How do you grip a protein surface where greasy side chains, exposed backbone and charged groups sit side by side? Covering the hydrophobic parts is favorable, but any polar group buried along the way gives up water and needs a new partner. That is the problem posed by this site on bacterial ferrous iron transport protein A, and the binder facing it is an antibody Fv. Every structure and binding outcome here is computed, and none has been measured.

Target: MSQPPLSPRPLSQLQPGQSARITGLDGGSAAYRQRLLAFGLIPGTAFTLTRVAPLGDPVEVRLRGYTLTLRRDEAAILRIETL

Starting binder: VH: EVQLVESGGGLVQPGGSLRLSCAASEITFSDYDMRWVRQAPGKGLEWVSDILPDGSTNYADSVKGRFSISRDNSKNTMYLQMSDLRAEDTAVYYCARIKITLERHKDVWGQGTTVTVSS VL: DIQMTQSPASLSASVGDRVTISCQASQDIKIILNWYQHKPGRAPKLLIFDATRLQTGVPSRFSGSGSGTHFTLTISSLQPEDIATYYCLQGFDQPLTFGGGTKVEIK

Co-folded model of the target and the binder:
């Protein structure tokens, strides 16, 4: 069985302008996780972090050609690997 | 409260050029996706182009290479530069300002501006 | 490109009737589907976002359902002001694509 990529990292380690791929979802409420999955934020999905507001909330990502605004506690659920 | 006003439509000959403008009564124009959607006579709605806050652009295949979307956030204005116009580009052109979160979609649309491409 | 097939192309119904409009995507678009109402001479109006969520200010007689590839818009009790053309829009992937529209008339 192949090893997964490098250890999953929280989205908060990205800098604006960096691209990443979702490796998993962890933590947060079940409702937030279900909403993210229903929106297609699933393992394998690529995105670019485009903006972090001054207090770290909200963050903006570019996903499949549109901008999605995430609250900090929604974004904290995503585990990622940099691209 | 937020209003979008399209302008720059008119009659133009095939092969001509036209620049559409979409002006917002702004506050936070720079944080929004901006979009052009058109409707040709007797046809349905067709997405034309988007420009995102980070400057990324997307185009429908039918206009790629001929249309160019841009924004000037200091003027709360988006533009659509149309070149090599064809009869098929005849339509009402709407602009929209869009913000997407997991909980809400904020859509604001303009009233449209008409482009007629005719000899 | 994701094709959006909308049916019927037109319908006539009486005031008070239940109206159902369907939209089928050529691939899985999750819940990223919006419904718009469009009246001649007016801007398109967002009714339903993310397949099922009612937009602020839209009457509760409008509802949406579905996920994946099959979606419906329902008007539980058709009113005269609901005469319009209705469009679905997938926002999942570029290029963004509308359904062909459904023209709703009162008979």
């Amino acid at each position: 069985m192949s090893q997964p990529p490098l250890s999953p990292r929280p989205l908060s380690q990205l800098q604006p302008g960096q691209s990443a791929r979702i490796t998993g979802l962890d933590g947060g409420s079940a409702a937030y996780r279900q909403r993210l999955l229903a929106f297609g934020l699933i393992p394998g999905t690529a995105f670019t972090l485009t903006r972090v507001a001054p207090l770290g909330d909200p963050v903006e990502v570019r996903l499949r050609g549109y901008t999605l605004t995430l609250r900090r506690d929604e974004a904290a659920i995503l585990r990622i690997e940099t691209l | 409260e937020v209003q979008l006003v399209e302008s720059g439509g008119g009659l133009v000959q095939p092969g001509g050029s036209l620049r559409l403008s979409c002006a917002a009564s702004e506050i936070t124009f720079s944080d929004y996706d901006m979009r052009w959607v058109r409707q040709a006579p007797g046809k349905g709605l067709e997405w034309v182009s988007d420009i995102l806050p980070d400057g990324s652009t997307n185009y429908a295949d039918s206009v790629k290479g001929r249309f160019s979307i841009s924004r000037d956030n200091s003027k709360n204005t988006m533009y659509l530069q149309m070149s090599d116009l064809r009869a098929e580009d005849t339509a009402v052109y709407y602009c929209a300002r869009i913000k997407i979160t997991l909980e809400r979609h904020k859509d604001v649309w303009g009233q449209g501006t008409t482009v007629t491409v005719s000899s | 490109d994701i094709q959006m097939t909308q049916s019927p192309a037109s319908l006539s119904a009486s005031v008070g009737d239940r109206v159902t409009i369907s939209c089928q995507a050529s691939q899985d678009i999750k819940i990223i589907l919006n419904w718009y109402q469009h009246k001649p001479g007016r801007a398109p109006k967002l009714l339903i976002f993310d397949a099922t969520r009612l937009q602020t200010g839209v009457p509760s007689r409008f509802s949406g359902s579905g996920s994946g590839t099959h979606f419906t818009l329902t008007i539980s009790s058709l009113q005269p002001e609901d005469i319009a053309t209705y469009y679905c829009l997938q926002g999942f992937d570029q290029p963004l694509t509308f359904g062909g529209g459904t023209k709703v008339e009162i008979k």

HC and LC mark the binder's heavy and light chains, numbered sequentially instead of by an antibody scheme. Residues without a chain label belong to the target. Each mutant is built on the best design so far and compared with it.

Are LC R53N and LC F92L together likely to make the binder stickier?

Prediction: No, likely less sticky, so both are dropped. LC Asn53 removes a positive charge near Arg35, while LC Leu92 trades packing against Arg64 for a backbone hydrogen bond with Gly65. HC Ser56 also loses its hydrogen bond to Arg62. The losses may outweigh the gains, but neither substitution can be singled out.

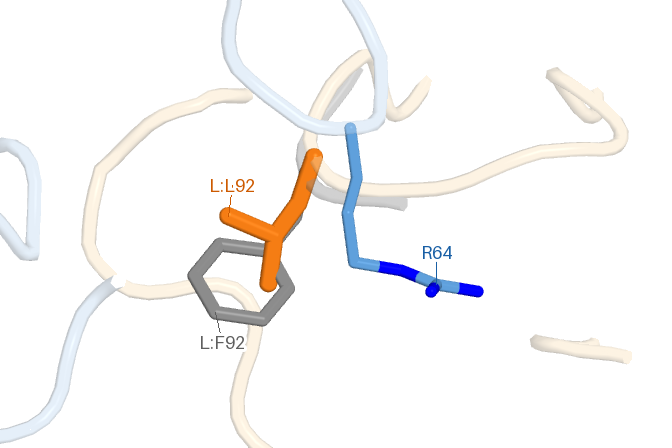
LC F92L beside Arg64, with the old side chain gray, the new one orange and the target blue. The close-ups each come from a single predicted structure, whose polar contacts are dashed; the text counts only contacts that most of the models share.

Is the LC D50L mutant going to bind worse?

Prediction: Yes, far worse. LC Asp50, in CDR-L2, forms a salt bridge with Arg35 and rests against Phe39. Leucine keeps the Phe39 contact but cannot pair with the charge, and the backbone hydrogen bond from HC Leu102 to Arg35 disappears too. This arginine appears to need an acidic partner, and the aspartate stays.

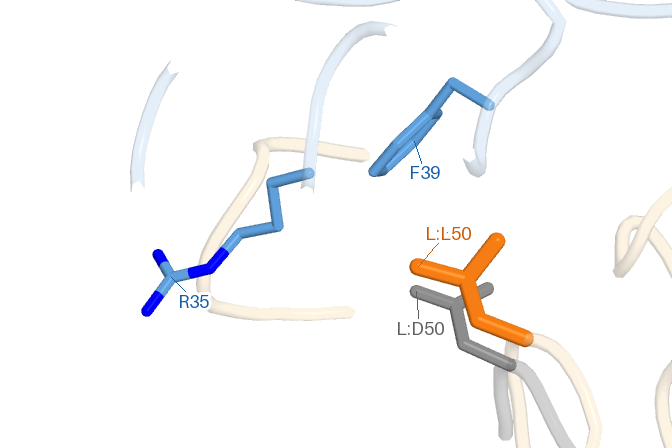
LC D50L with the target's Arg35 and Phe39.

Is HC L102S worth making?

Prediction: Probably not; binding is expected to fall sharply. HC Leu102 reaches from CDR-H3 in among Leu36, Phe39, Leu68 and Leu70, also touching Arg35 and Glu74. With serine, the complex cannot be modelled reliably. A small polar side chain presumably leaves this hydrophobic patch unfilled, so leucine remains.

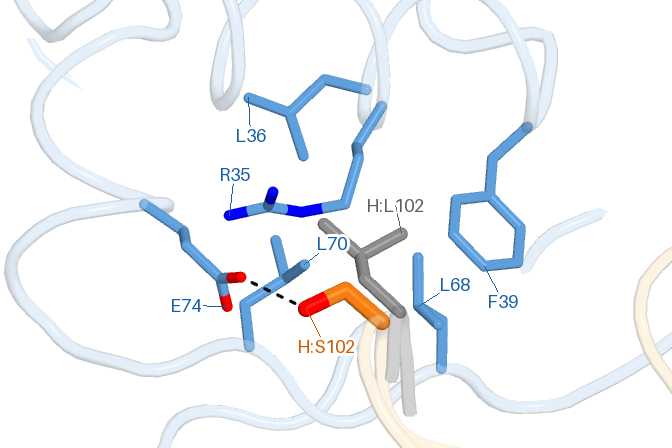
HC L102S among Arg35, Leu36, Phe39, Leu68, Leu70 and Glu74.

What is the expected effect of HC N58Y?

Prediction: It should enhance binding, and it joins the best design so far. HC Asn58, in CDR-H2, hydrogen-bonds to the backbone of Gly65, whereas tyrosine lies against that residue. Glycine leaves its backbone accessible, and covering it with a flat ring may be worth more than a hydrogen bond that water can also supply.

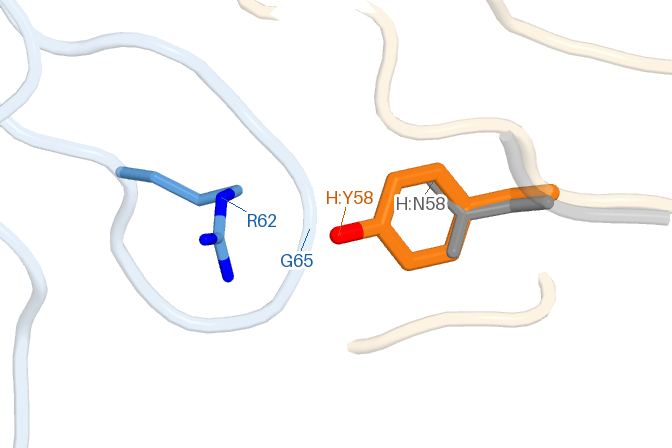
HC N58Y near Arg62 and Gly65.

Would HC D33S with LC I32W compromise the binder's hold?

Prediction: Yes, probably severely, and neither is kept. HC Asp33 hydrogen-bonds to both the backbone and side chain of Thr67, while LC Ile32 sits against Phe39. The mutant has no dependable modelled arrangement on the target. Serine may be too short, tryptophan too bulky, or both.

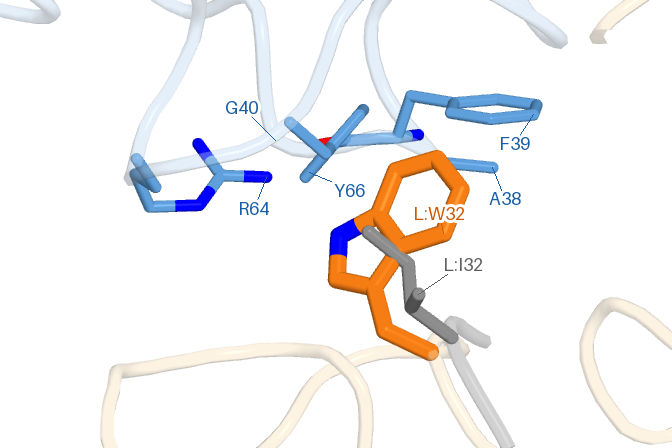
LC I32W, overlaid on the earlier design's pose, with Ala38, Phe39, Gly40, Arg64 and Tyr66.

Is LC F92L alone likely to make the binder stickier?

Prediction: No, likely much less sticky. In CDR-L3, LC Phe92 leans on Arg64 and hydrogen-bonds to it through the backbone. Leucine only grazes Arg64 and Tyr66. New salt bridges, from HC Glu103 to Arg71 and LC Asp93 to Arg64, do not compensate. Both mutants carrying this leucine fare worse, suggesting that the ring suits this loop, and phenylalanine is retained.

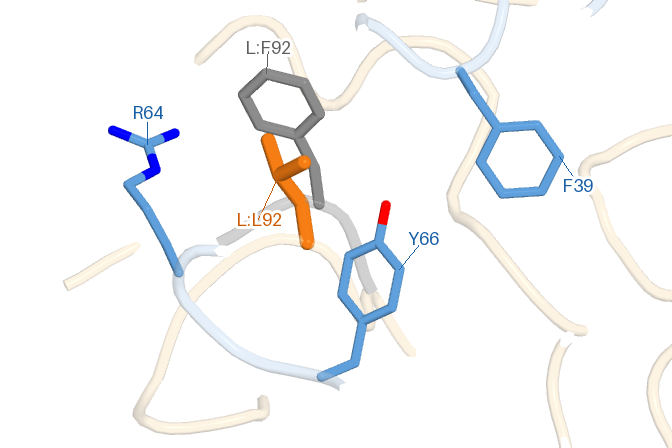
LC F92L with Phe39, Arg64 and Tyr66.

Will the LC G91E mutant bind worse?

Prediction: No, about equally. Glycine and glutamate alike barely reach Tyr66 from this CDR-L3 position, so the added charge seems to have little to act on. The substitution is not carried forward.

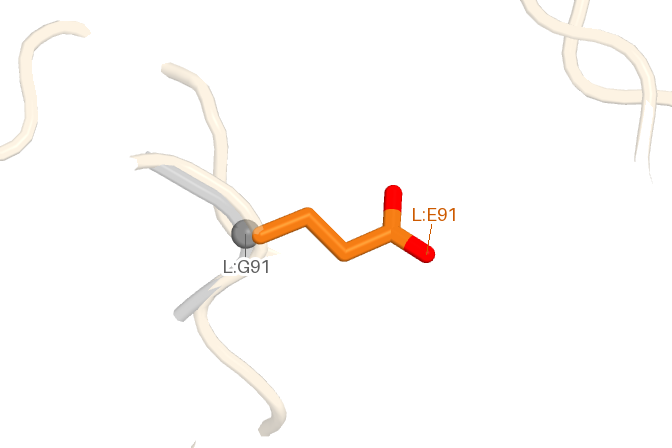
LC G91E, with no target residue close enough to draw.

How about LC K30F: is it worth it?

Prediction: Probably, yes. A gain in binding is expected, and it is kept. LC Lys30, in CDR-L1, contacts Gly40, while phenylalanine spreads across Ala38, Phe39, Gly40 and Ile42. This helix end and the following loop are nonpolar, which plausibly favors a broad ring over a flexible, charged chain.

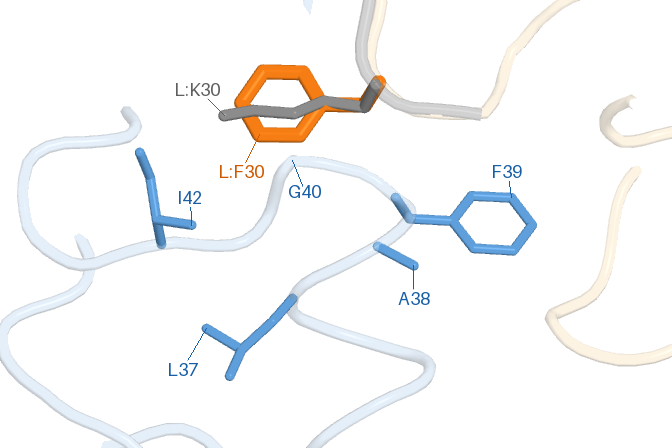
LC K30F alongside Leu37, Ala38, Phe39, Gly40 and Ile42.

What should LC Q94Y do to binding?

Prediction: It is expected to diminish it. LC Gln94, in CDR-L3, hydrogen-bonds to the backbone of Gly65. Tyrosine presses against Arg64 and Gly65 without that bond, and HC Tyr58 loses its own contact with Gly65. Although some contacts form elsewhere, another large ring may crowd this turn. Glutamine stays.

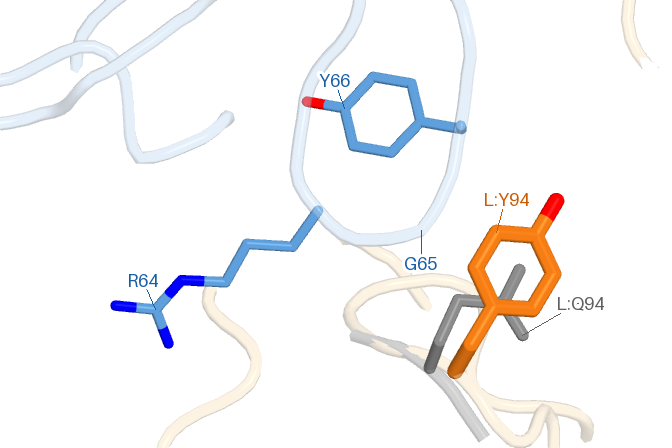
LC Q94Y next to Arg64, Gly65 and Tyr66.

Would HC D33N loosen the binder's hold?

Prediction: Yes, it likely would, so it is set aside. In CDR-H1, asparagine preserves the aspartate's hydrogen bond to the Thr67 backbone but loses the side-chain bond and the packing. Since the two residues are nearly the same size, the carboxylate itself seems to matter.

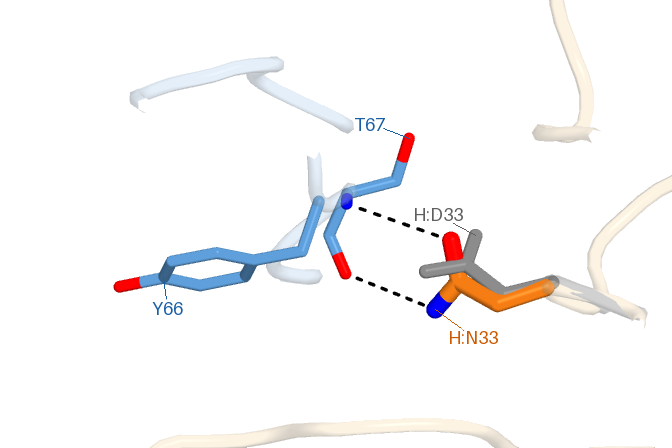
HC D33N with Tyr66 and Thr67.

Are HC E103G and LC D93E likely to make a stickier binder?

Prediction: No, likely unchanged, and neither is adopted. HC Gly103 removes a negative charge near Glu74, and the longer LC Glu93 settles against Arg64, which aspartate only brushes. Meanwhile HC Leu102 loses its packing with Arg35. These effects may cancel, or each may simply be small.

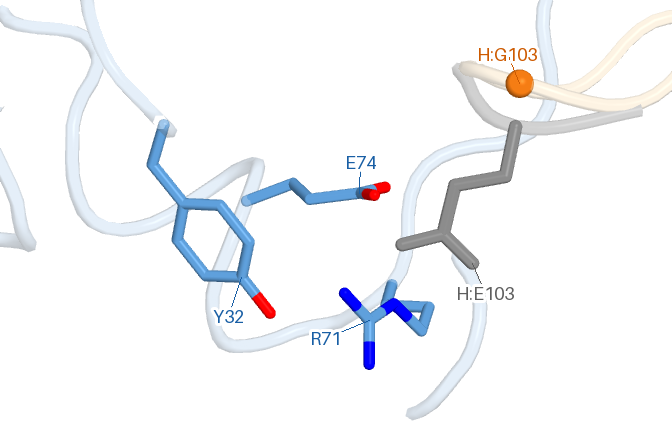
HC E103G with Tyr32, Arg71 and Glu74.

Is the LC I31W mutant going to bind more weakly?

Prediction: Yes, much more weakly. LC Ile31 fits against Ala38 and Phe39. Tryptophan keeps the packing and backbone hydrogen bond with Ala38 but loses Phe39, and neighboring LC Phe30 loses contact with both. The bulky ring probably disturbs how CDR-L1 sits on the helix, so isoleucine remains.

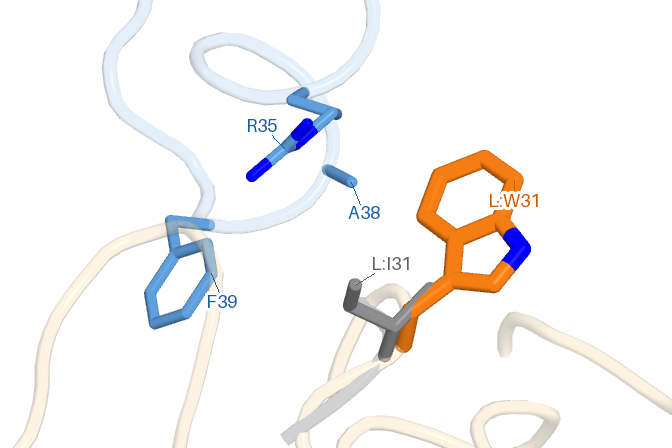
LC I31W beside Arg35, Ala38 and Phe39.

Would HC D33F be worthwhile?

Prediction: Probably not; a steep fall in binding is expected, and it is discarded. No trustworthy pose emerges, so there are no new contacts to read. Phenylalanine cannot reproduce the aspartate's hydrogen bonds to Thr67, and its bulk may explain why it fares worse than asparagine.

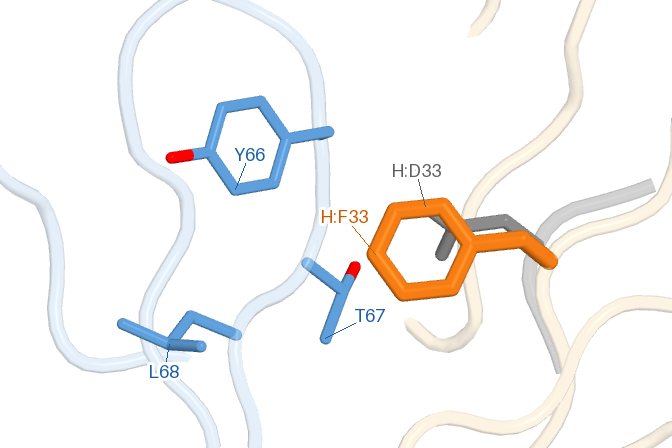
HC D33F, overlaid on the earlier design's pose, with Tyr66, Thr67 and Leu68.

What effect should we expect from HC P53H?

Prediction: Essentially none, so proline stays. HC Pro53, in CDR-H2, scarcely meets Thr67. Histidine hydrogen-bonds to Thr50 and Glu60 and also contacts Arg51 and Thr67. However, packing is lost between HC Asp33 and Thr67 and between HC Ile100 and Tyr66. Those losses, plus the cost of stripping water from polar groups, may offset the gains.

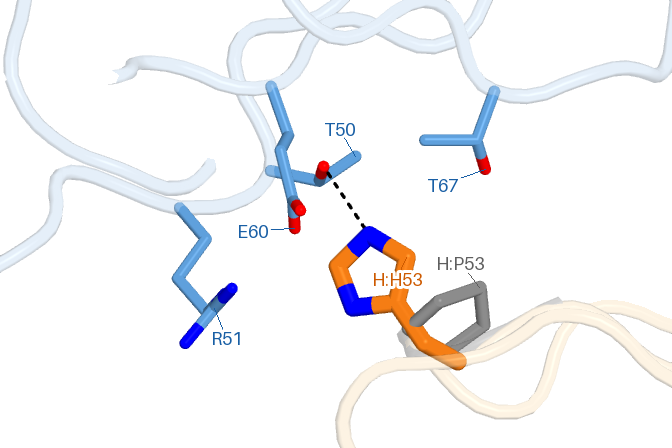
HC P53H among Thr50, Arg51, Glu60 and Thr67.

Would HC L52I with HC D54N compromise the hold on the target?

Prediction: Unlikely; the hold would probably tighten, and both are kept. HC Ile52 retains the leucine's contact with Arg62 but not Tyr66. HC Asn54 gives up the aspartate's salt bridge to Arg62 and only skims Thr50. In exchange, HC Asp33 pairs with Arg62 while surrendering part of its contact with Thr67, HC Tyr58 rests on Arg62, and HC Pro53 meets Arg51. This rearrangement may explain the gain, which cannot be assigned to either substitution alone.

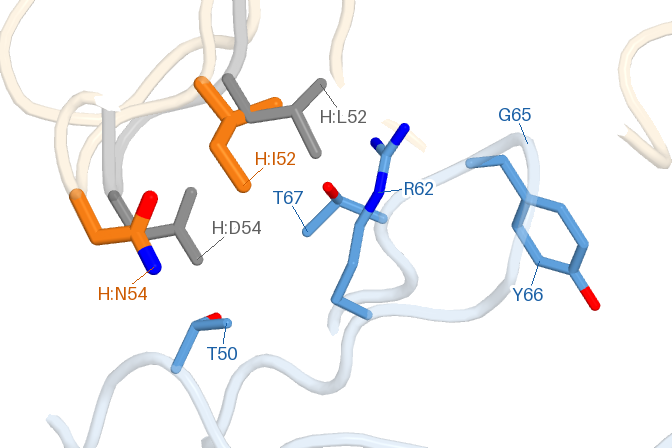
HC L52I and HC D54N with Thr50, Arg62, Gly65, Tyr66 and Thr67.

The best design overall carries HC L52I, HC D54N, HC N58Y and LC K30F. It is predicted to bind far better than the starting binder, with a confidently modelled interface.

Final binder: VH: EVQLVESGGGLVQPGGSLRLSCAASEITFSDYDMRWVRQAPGKGLEWVSDIIPNGSTYYADSVKGRFSISRDNSKNTMYLQMSDLRAEDTAVYYCARIKITLERHKDVWGQGTTVTVSS VL: DIQMTQSPASLSASVGDRVTISCQASQDIFIILNWYQHKPGRAPKLLIFDATRLQTGVPSRFSGSGSGTHFTLTISSLQPEDIATYYCLQGFDQPLTFGGGTKVEIK

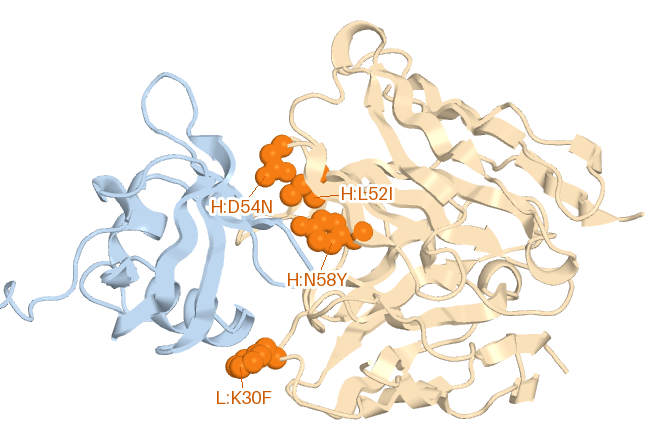
The final complex, with the target pale blue, the binder pale orange and the changed side chains as orange spheres.

So what does this target want? The predictions favor well-fitted hydrophobic side chains around Phe39: leucine at HC 102, isoleucines at LC 31 and 32, and phenylalanine at LC 30 extending toward Ile42. Next to this patch, HC Ile100 makes a backbone hydrogen bond with Thr69. They also favor aspartate at LC 50, facing Arg35, and at HC 33, engaging Thr67 and Arg62. Along the stretch from Arg62 to Gly65, they prefer aromatic rings at HC 58 and LC 92, together with the pairing of HC Ile52 and HC Asn54.

The same predictions argue against replacing those two aspartates, making HC 102 small and polar, or putting large rings at LC 31 and LC 94. Extra contacts alone are no guarantee of better predicted binding, so judge each new side chain by what its neighbors gain and lose as well.